# Minibinder variants against a bacterial VapC family toxin

The target was a bacterial VapC family toxin of a type II toxin-antitoxin system.

Target sequence: MTARLLLDTNALLWWLADDGERLGAVARDRIADPDAAVYVSAISSTEIAIKQSIGKLRAPDDLADQVEANGFIELPLLIRHGSTLATLPCHHRDPFDRMLLAQASSEGLTLITGDRALAAYDVPLIPTWQ

Starting binder sequence: NPDIERALAFLEEAKGKEPDERDMLLIQALLSYHAFLRSVAGSNSPEDKAGAKEFFRKMAEVLNEAVKRDGSDFGLN

Computed backbone of the complex, before any changes:
């Protein structure tokens, strides 16, 4: 079975920066597996653009090119993802994280994340801290 | 473009709302914004670029207010 993975925004940025301290070996090995389908959400590009615009984040100027060069698959934000969000419990407030969880649930993806609070959801996770 | 107009209207409505209502409006704004992006795919018109820039400006404004009120994990401050 081909692993189907969704990177959260930080996991994407840490992978592109080759940050082995923040993106641990377990997550890195799963992303690097040539048989894995690795998705990057359109919601992550929106989150990055907003945080860059207010000086809270620095991302590569060529983000889209690097996503393509890594063979990552862009996951658009669809109406059904908003519908899935309505069925998820509200454990925390970050709307970007909530949308990523909804996408992972809707599309049957395993979410790679460094946020321990997301473990409260019934969505498969791969932690970045291991 | 009706999708960007809706996205901006959701952001304007979200200002000053209590967290639960604000967060739902932010989600509606994001859904509308991404519908806008799909509708203008490949376009470089000045109007579409201005719409996207205004969305980022308003979204940042709402998120900064939310962090001030509840210190949530938006990753901004």
């Amino acid at each position: 079975m081909t692993a189907r993975l969704l990177l959260d925004t930080n996991a994407l940025l840490w992978w592109l920066a080759d940050d082995g301290e923040r993106l641990g070996a377990v997550a890195r090995d799963r992303i690097a597996d040539p048989d894995a389908a690795v998705y990057v959400s359109a919601i992550s590009s929106t989150e990055i653009a907003i945080k860059q615009s207010i000086g809270k984040l620095r991302a590569p100027d060529d983000l889209a090119d690097q996503v393509e060069a890594n063979g990552f698959i862009e996951l658009p934000l669809l109406i059904r993802h908003g519908s899935t969000l309505a069925t998820l419990p509200c454990h925390h407030r970050d709307p970007f994280d909530r949308m990523l969880l909804a996408q992972a649930s809707s599309e049957g993806l395993t979410l790679i994340t460094g946020d321990r609070a997301l473990a409260a959801y019934d969505v498969p996770l791969i932690p970045t801290w291991q | 473009n009706p999708d960007i107009e809706r996205a901006l209207a959701f952001l304007e409505e979200a200002k000053g709302k209590e967290p639960d209502e604000r967060d739902m409006l932010l989600i509606q704004a994001l859904l509308s914004y991404h519908a806008f992006l799909r509708s203008v795919a490949g376009s470089n018109s000045p109007e579409d670029k201005a719409g996207a820039k205004e969305f980022f400006r308003k979204m940042a404004e709402v998120l900064n207010e939310a962090v001030k009120r509840d210190g949530s994990d938006f990753g901004l401050n």

All structures and outcomes reported here were predicted by a model, and none was measured experimentally.

## 1. H34M

Against the target, the H34M form was predicted to perform far worse than the starting design, which remained the current lead. In binder helix 2, H34 had rested against target A42, I43 and L77 and hydrogen-bonded to T46. Methionine lacks the ring and its polar nitrogens, a plausible cause, although the variant could not be placed reliably on the target.

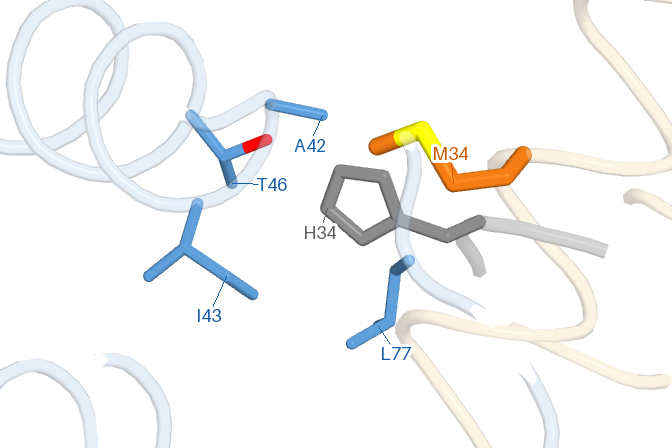
H34M near target A42, I43, T46 and L77, with the old side chain gray, the new one orange and target residues blue. Each close-up shows one of several predicted models, with close polar atoms joined by dashes; the text follows the consensus of the predictions, so the two can differ.

## 2. G75Q

G75Q gave no change in predicted binding and was not kept. The binder's loop glycine had only grazed target K51, and glutamine added similarly faint contact with D94 and D115, apparently too little to matter.

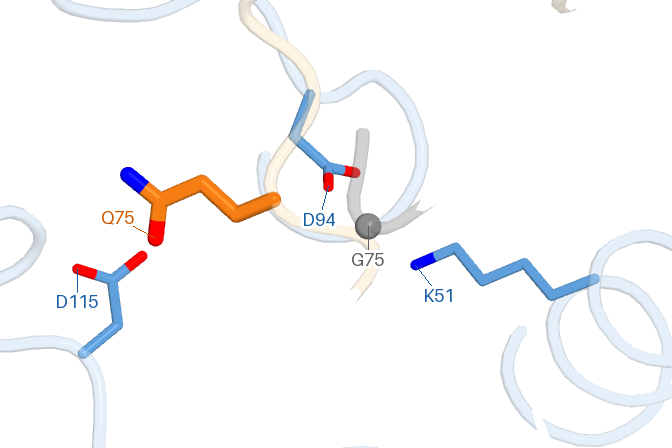
G75Q with target K51, D94 and D115.

## 3. L30Y+L76R

Against the current lead, L30Y+L76R was predicted to leave a far poorer binder, and it was dropped. Binder L30, in helix 2, had contacted target I43 and F96, while binder loop residue L76 lay against target K51. Tyrosine may have crowded a hydrophobic site, or arginine may have repelled the lysine, but the modelled complex was uncertain and neither mutation was tested alone.

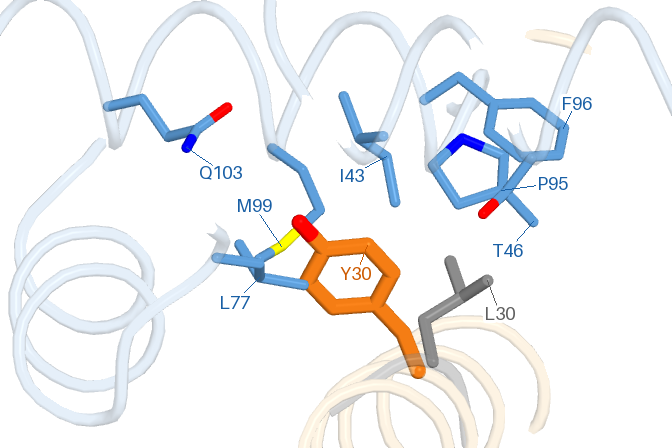
L30Y, with the variant laid onto the earlier pose, among target I43, T46, L77, P95, F96, M99 and Q103.

## 4. D23M+H34N

Variant D23M+H34N led to a predicted affinity loss and was set aside. No dependable binding geometry emerged. In binder helix 2, D23 had only skimmed target R93 and R98, so losing the more closely engaged H34 seemed the likelier cause, consistent with H34M.

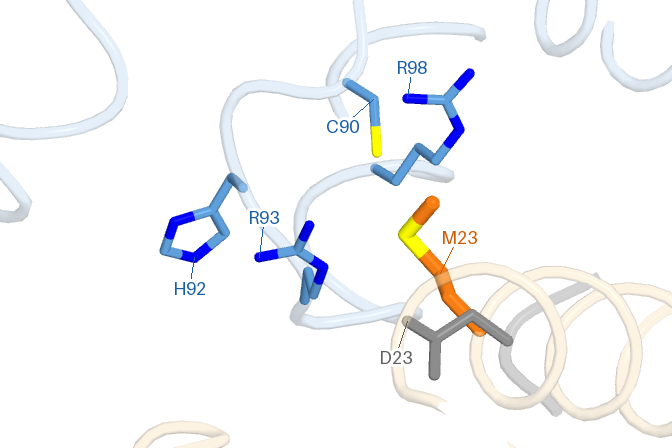
D23M with target C90, H92, R93 and R98.

## 5. F56L

After F56L, the binder showed a gain in predicted affinity and became the current lead. Both side chains at this helix 3 position lay against target A49 and I50, so the contacts did not explain the gain. A smaller, nonaromatic residue may have fitted more easily against that target helix.

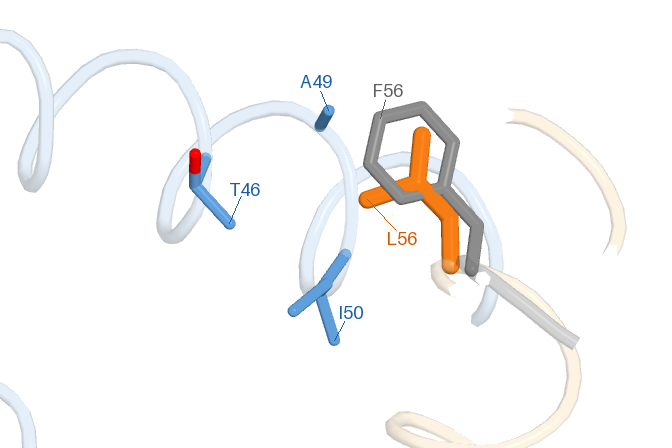
F56L with target T46, A49 and I50.

## 6. L31R+H34N

The L31R+H34N form was predicted to perform far worse than the current lead and was rejected. In binder helix 2, L31 had covered target L77, G82 and M99, whereas arginine met L77 and I79. Binder N34 lacked the histidine's hydrogen bond and only brushed target A42, T46 and L77. Binder D20 also lost its salt bridge to target R93, and binder L30 left target I43. A charge on a nonpolar patch and a shorter residue at position 34 could both have contributed.

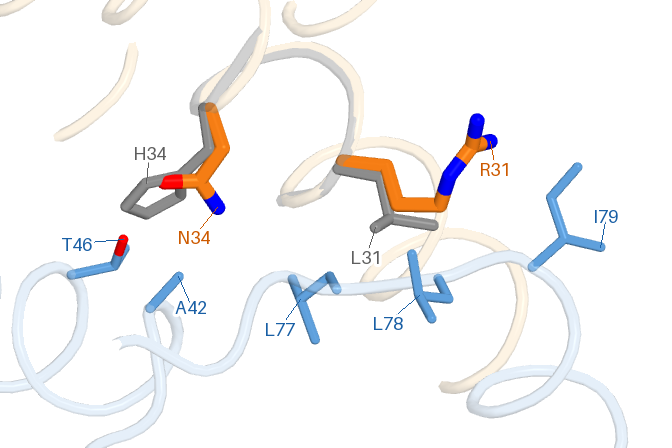
L31R+H34N, with the old binder laid onto the new pose, near target A42, T46, L77, L78 and I79.

## 7. I27E

I27E gave a better predicted binder and joined F56L in the current lead. The glutamate, in helix 2, kept the isoleucine's contacts with target L85, P95 and M99 and added a salt bridge to R98. It probably suited this boundary between nonpolar and charged surface because its methylene groups could pack while its carboxylate reached the arginine.

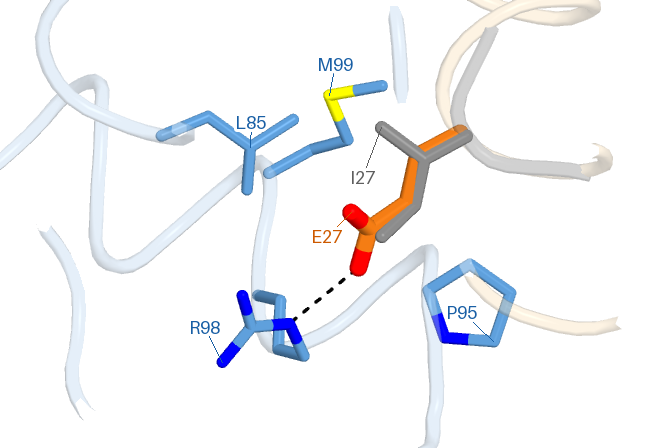
I27E with target L85, P95, R98 and M99.

## 8. R38L+F74A

Against the current lead, R38L+F74A was predicted to leave binding about unchanged, and it was not adopted. In binder helix 2, R38 had hydrogen-bonded to the backbone of target L77 and leaned on L78, while leucine made only glancing contact there. In the binder loop, F74A removed packing with target P95 and a backbone hydrogen bond to K51. The backbone of binder G75 bonded to that lysine instead, perhaps offsetting part of the loss.

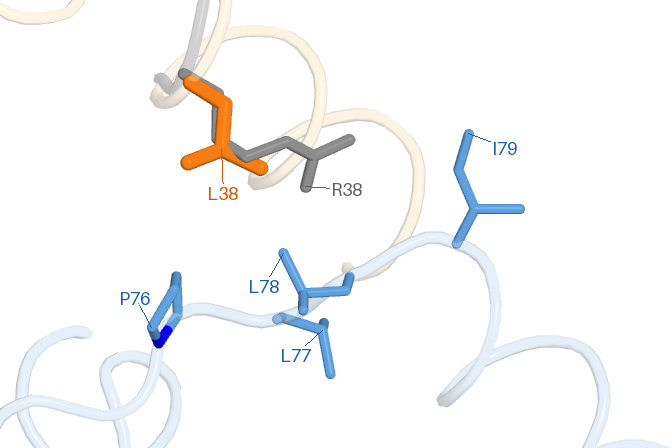
R38L with target P76, L77, L78 and I79.

## 9. E27Q

Variant E27Q brought a predicted affinity loss, so the binder kept E27. Glutamine still contacted target L85 and P95, but lost M99 and formed a hydrogen bond to R98 in place of the salt bridge. New contact between binder L30 and target P95 did not compensate. Because glutamine and glutamate are similar in size, the result pointed to the value of the negative charge.

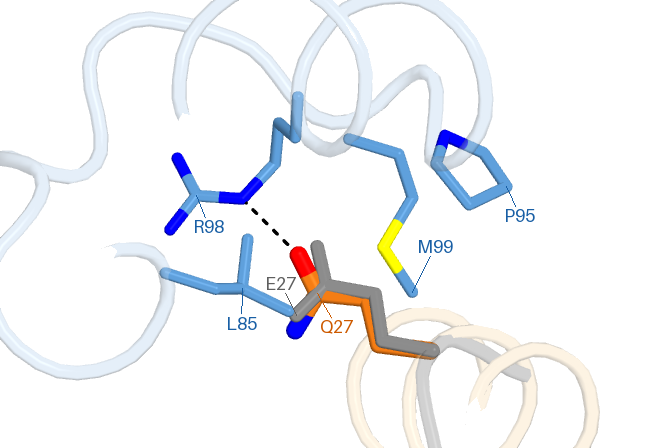
E27Q with target L85, P95, R98 and M99.

## 10. D20P+L63M

After D20P+L63M, computed affinity was level with the current lead, which was retained. Proline removed the salt bridge from binder helix 2 to target R93. In helix 3, methionine kept the leucine's contact with target F96 and also reached I50 and K51. The effects may have cancelled, or both may have been small.

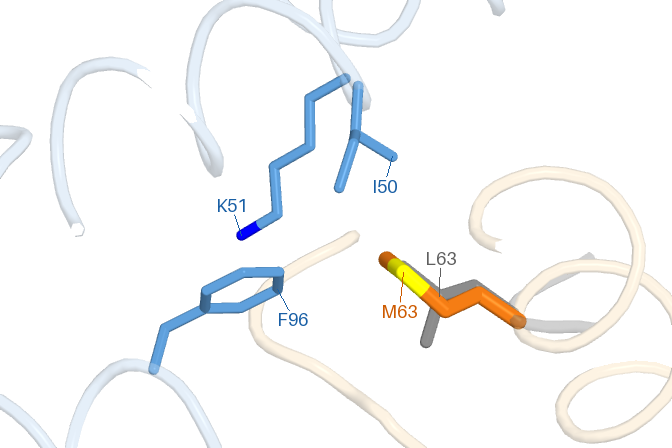
L63M with target I50, K51 and F96.

## 11. L56V

The L56V form was predicted to perform on a par with the current lead and was not carried forward. Valine still reached target A49 and I50 from helix 3, suggesting that a short branched side chain was enough for this patch.

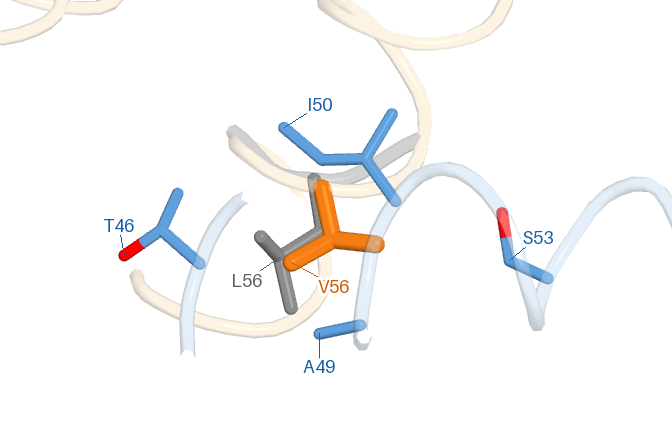
L56V with target T46, A49, I50 and S53.

## 12. E27Y+H34Y

E27Y+H34Y gave a far worse predicted binder and was discarded. Binder Y27 lacked the salt bridge to target R98, instead contacting L77, H81, G82, L85 and M99 and hydrogen-bonding to the L78 backbone. Binder Y34 hydrogen-bonded to target T46 and the A42 backbone but lost I43.

The binder shifted, drawing its L31 away from target G82 and M99 and its Y33 from target T46. The bulkier rings may have displaced helix 2, at a cost that their new contacts did not repay.

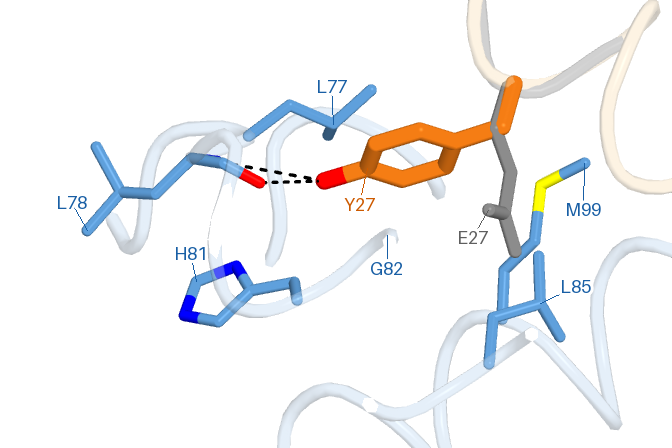
E27Y, with the old binder laid onto the new pose, near target L77, L78, H81, G82, L85 and M99.

## 13. P19A

Against the current lead, P19A was predicted to leave affinity essentially unchanged, and it was not kept. Neither residue held a stable target contact from this position early in helix 2, which probably explained the tolerance.

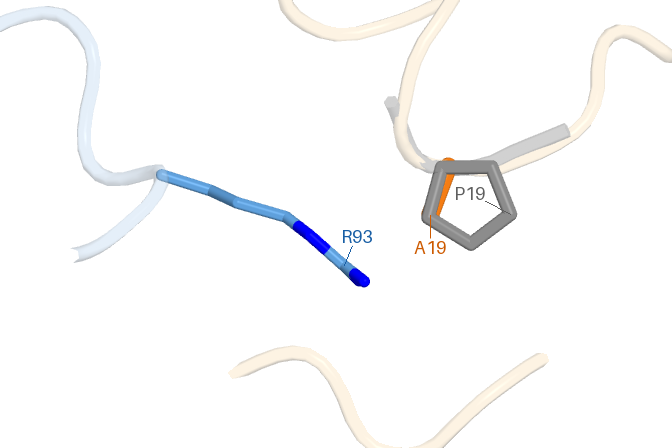
P19A with target R93.

## 14. Y33N

Variant Y33N produced a loss in modelled affinity, so tyrosine stayed. The helix 2 ring had rested on target T46, which the shorter asparagine apparently could not reach. Binder E27 also lost contact with target M99.

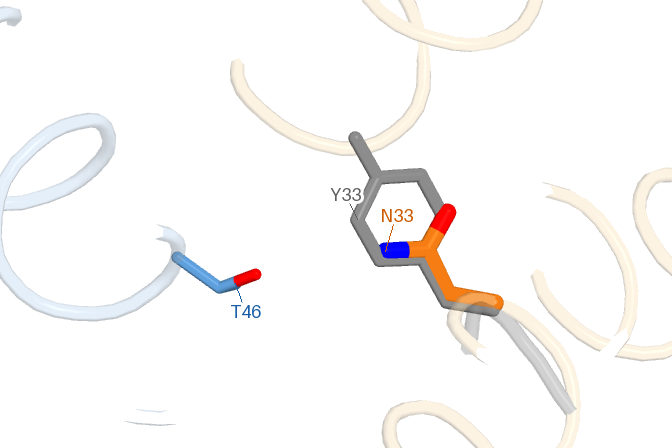
Y33N with target T46.

## 15. G75S

After G75S, the binder showed lower predicted affinity than the current lead, and the loop kept its glycine. Glycine had lightly touched target K51 and D94, and serine grazed only K51. Contacts of binder L26 with target P95 and binder L76 with target K56 disappeared, but they had also done so in R38L+F74A without a net penalty. Given that G75Q had been tolerated earlier, the cause remained unclear.

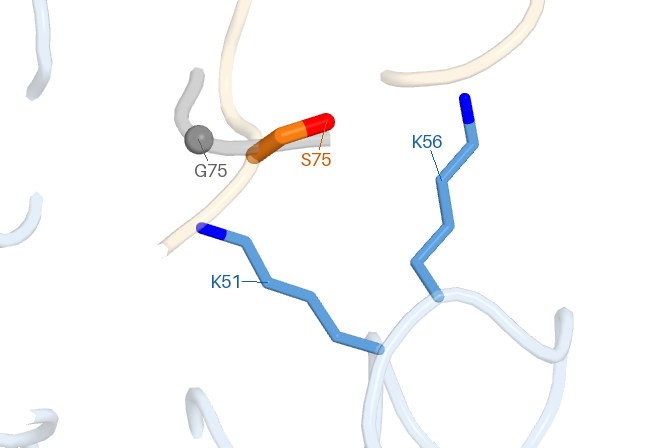
G75S with target K51 and K56.

## 16. D23R

The D23R form was predicted to perform about as well as the current lead and was not adopted. The helix 2 aspartate had made marginal contact with target R93 and P95. Arginine lay against target R98, where added packing may have balanced repulsion between like charges.

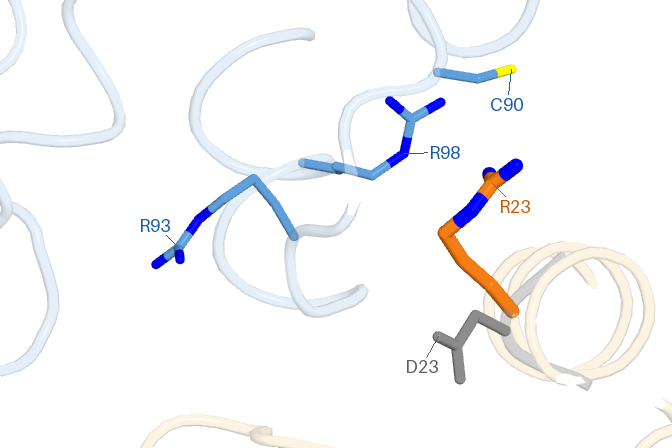
D23R with target C90, R93 and R98.

## 17. L56Q

L56Q gave no appreciable change in predicted binding, and the current lead stood. Glutamine kept contact with target I50 but lost A49, while binder A60 gained contact with target I54. This helix 3 position therefore seemed not to require a strictly hydrophobic residue.

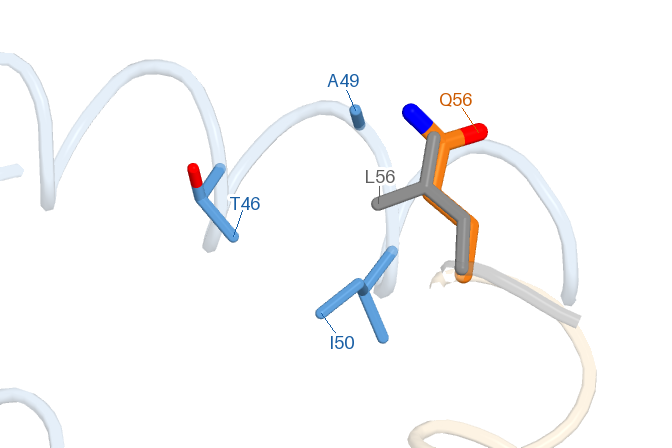
L56Q with target T46, A49 and I50.

## 18. L56I+N64L

Against the current lead, L56I+N64L was predicted to yield a better binder, and both helix 3 mutations were kept. Isoleucine preserved contact with target A49 and I50. Binder L64 settled against target I54, which asparagine had scarcely reached, while binder L26 lost target P95. The new hydrophobic contact was a plausible source of the gain, but neither mutation was tested alone.

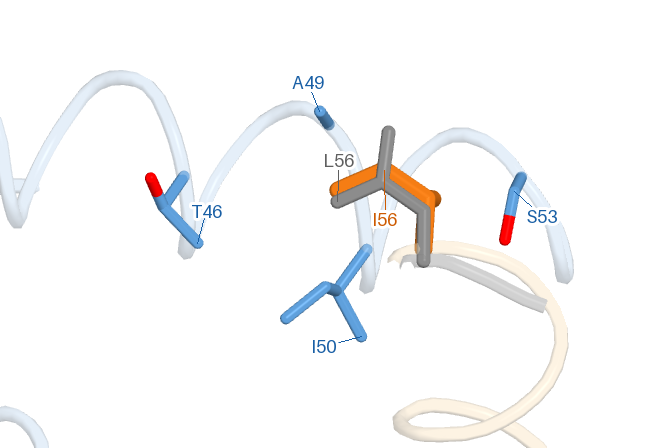
L56I with target T46, A49, I50 and S53.

## Final design and predicted preferences

The best design carried I27E+F56I+N64L relative to the start and was predicted to bind far better.

Final binder sequence: NPDIERALAFLEEAKGKEPDERDMLLEQALLSYHAFLRSVAGSNSPEDKAGAKEFIRKMAEVLLEAVKRDGSDFGLN

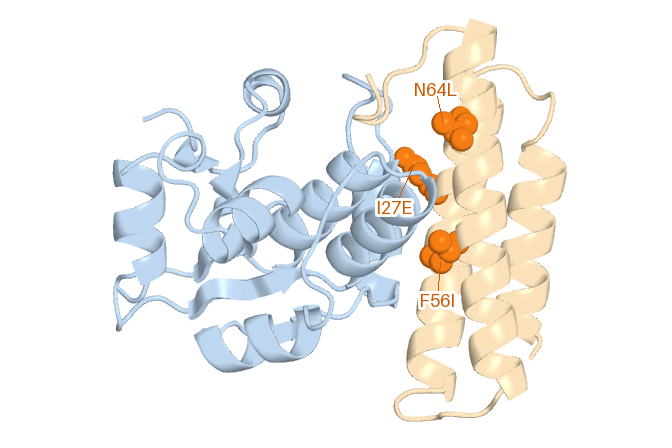
The final complex, with the target pale blue, the binder pale orange and side chains differing from the start as orange spheres.

The predictions favored a binder helix 2 that combined hydrophobic packing with well-placed polar groups. Binder position 27 did best with glutamate, paired with target R98, and position 33 with tyrosine against target T46. Position 34 did best with histidine, hydrogen-bonded to that same threonine. Binder L30 and L31 covered the nonpolar surface around target I43, L77, F96 and M99, although they were only replaced alongside other mutations.

On binder helix 3, the predictions favored a residue smaller than phenylalanine at position 56, facing target A49 and I50. The best combination placed isoleucine there and leucine at position 64, against target I54. Binder positions 19 and 23 tolerated substitution, as did 20 with 63 and 38 with 74.

The predictions argued against replacing binder H34, neutralizing E27, shortening Y33 to asparagine or placing serine at position 75. Paired mutations that put tyrosine at binder position 27 or 30, or arginine at 31, were also strongly disfavored.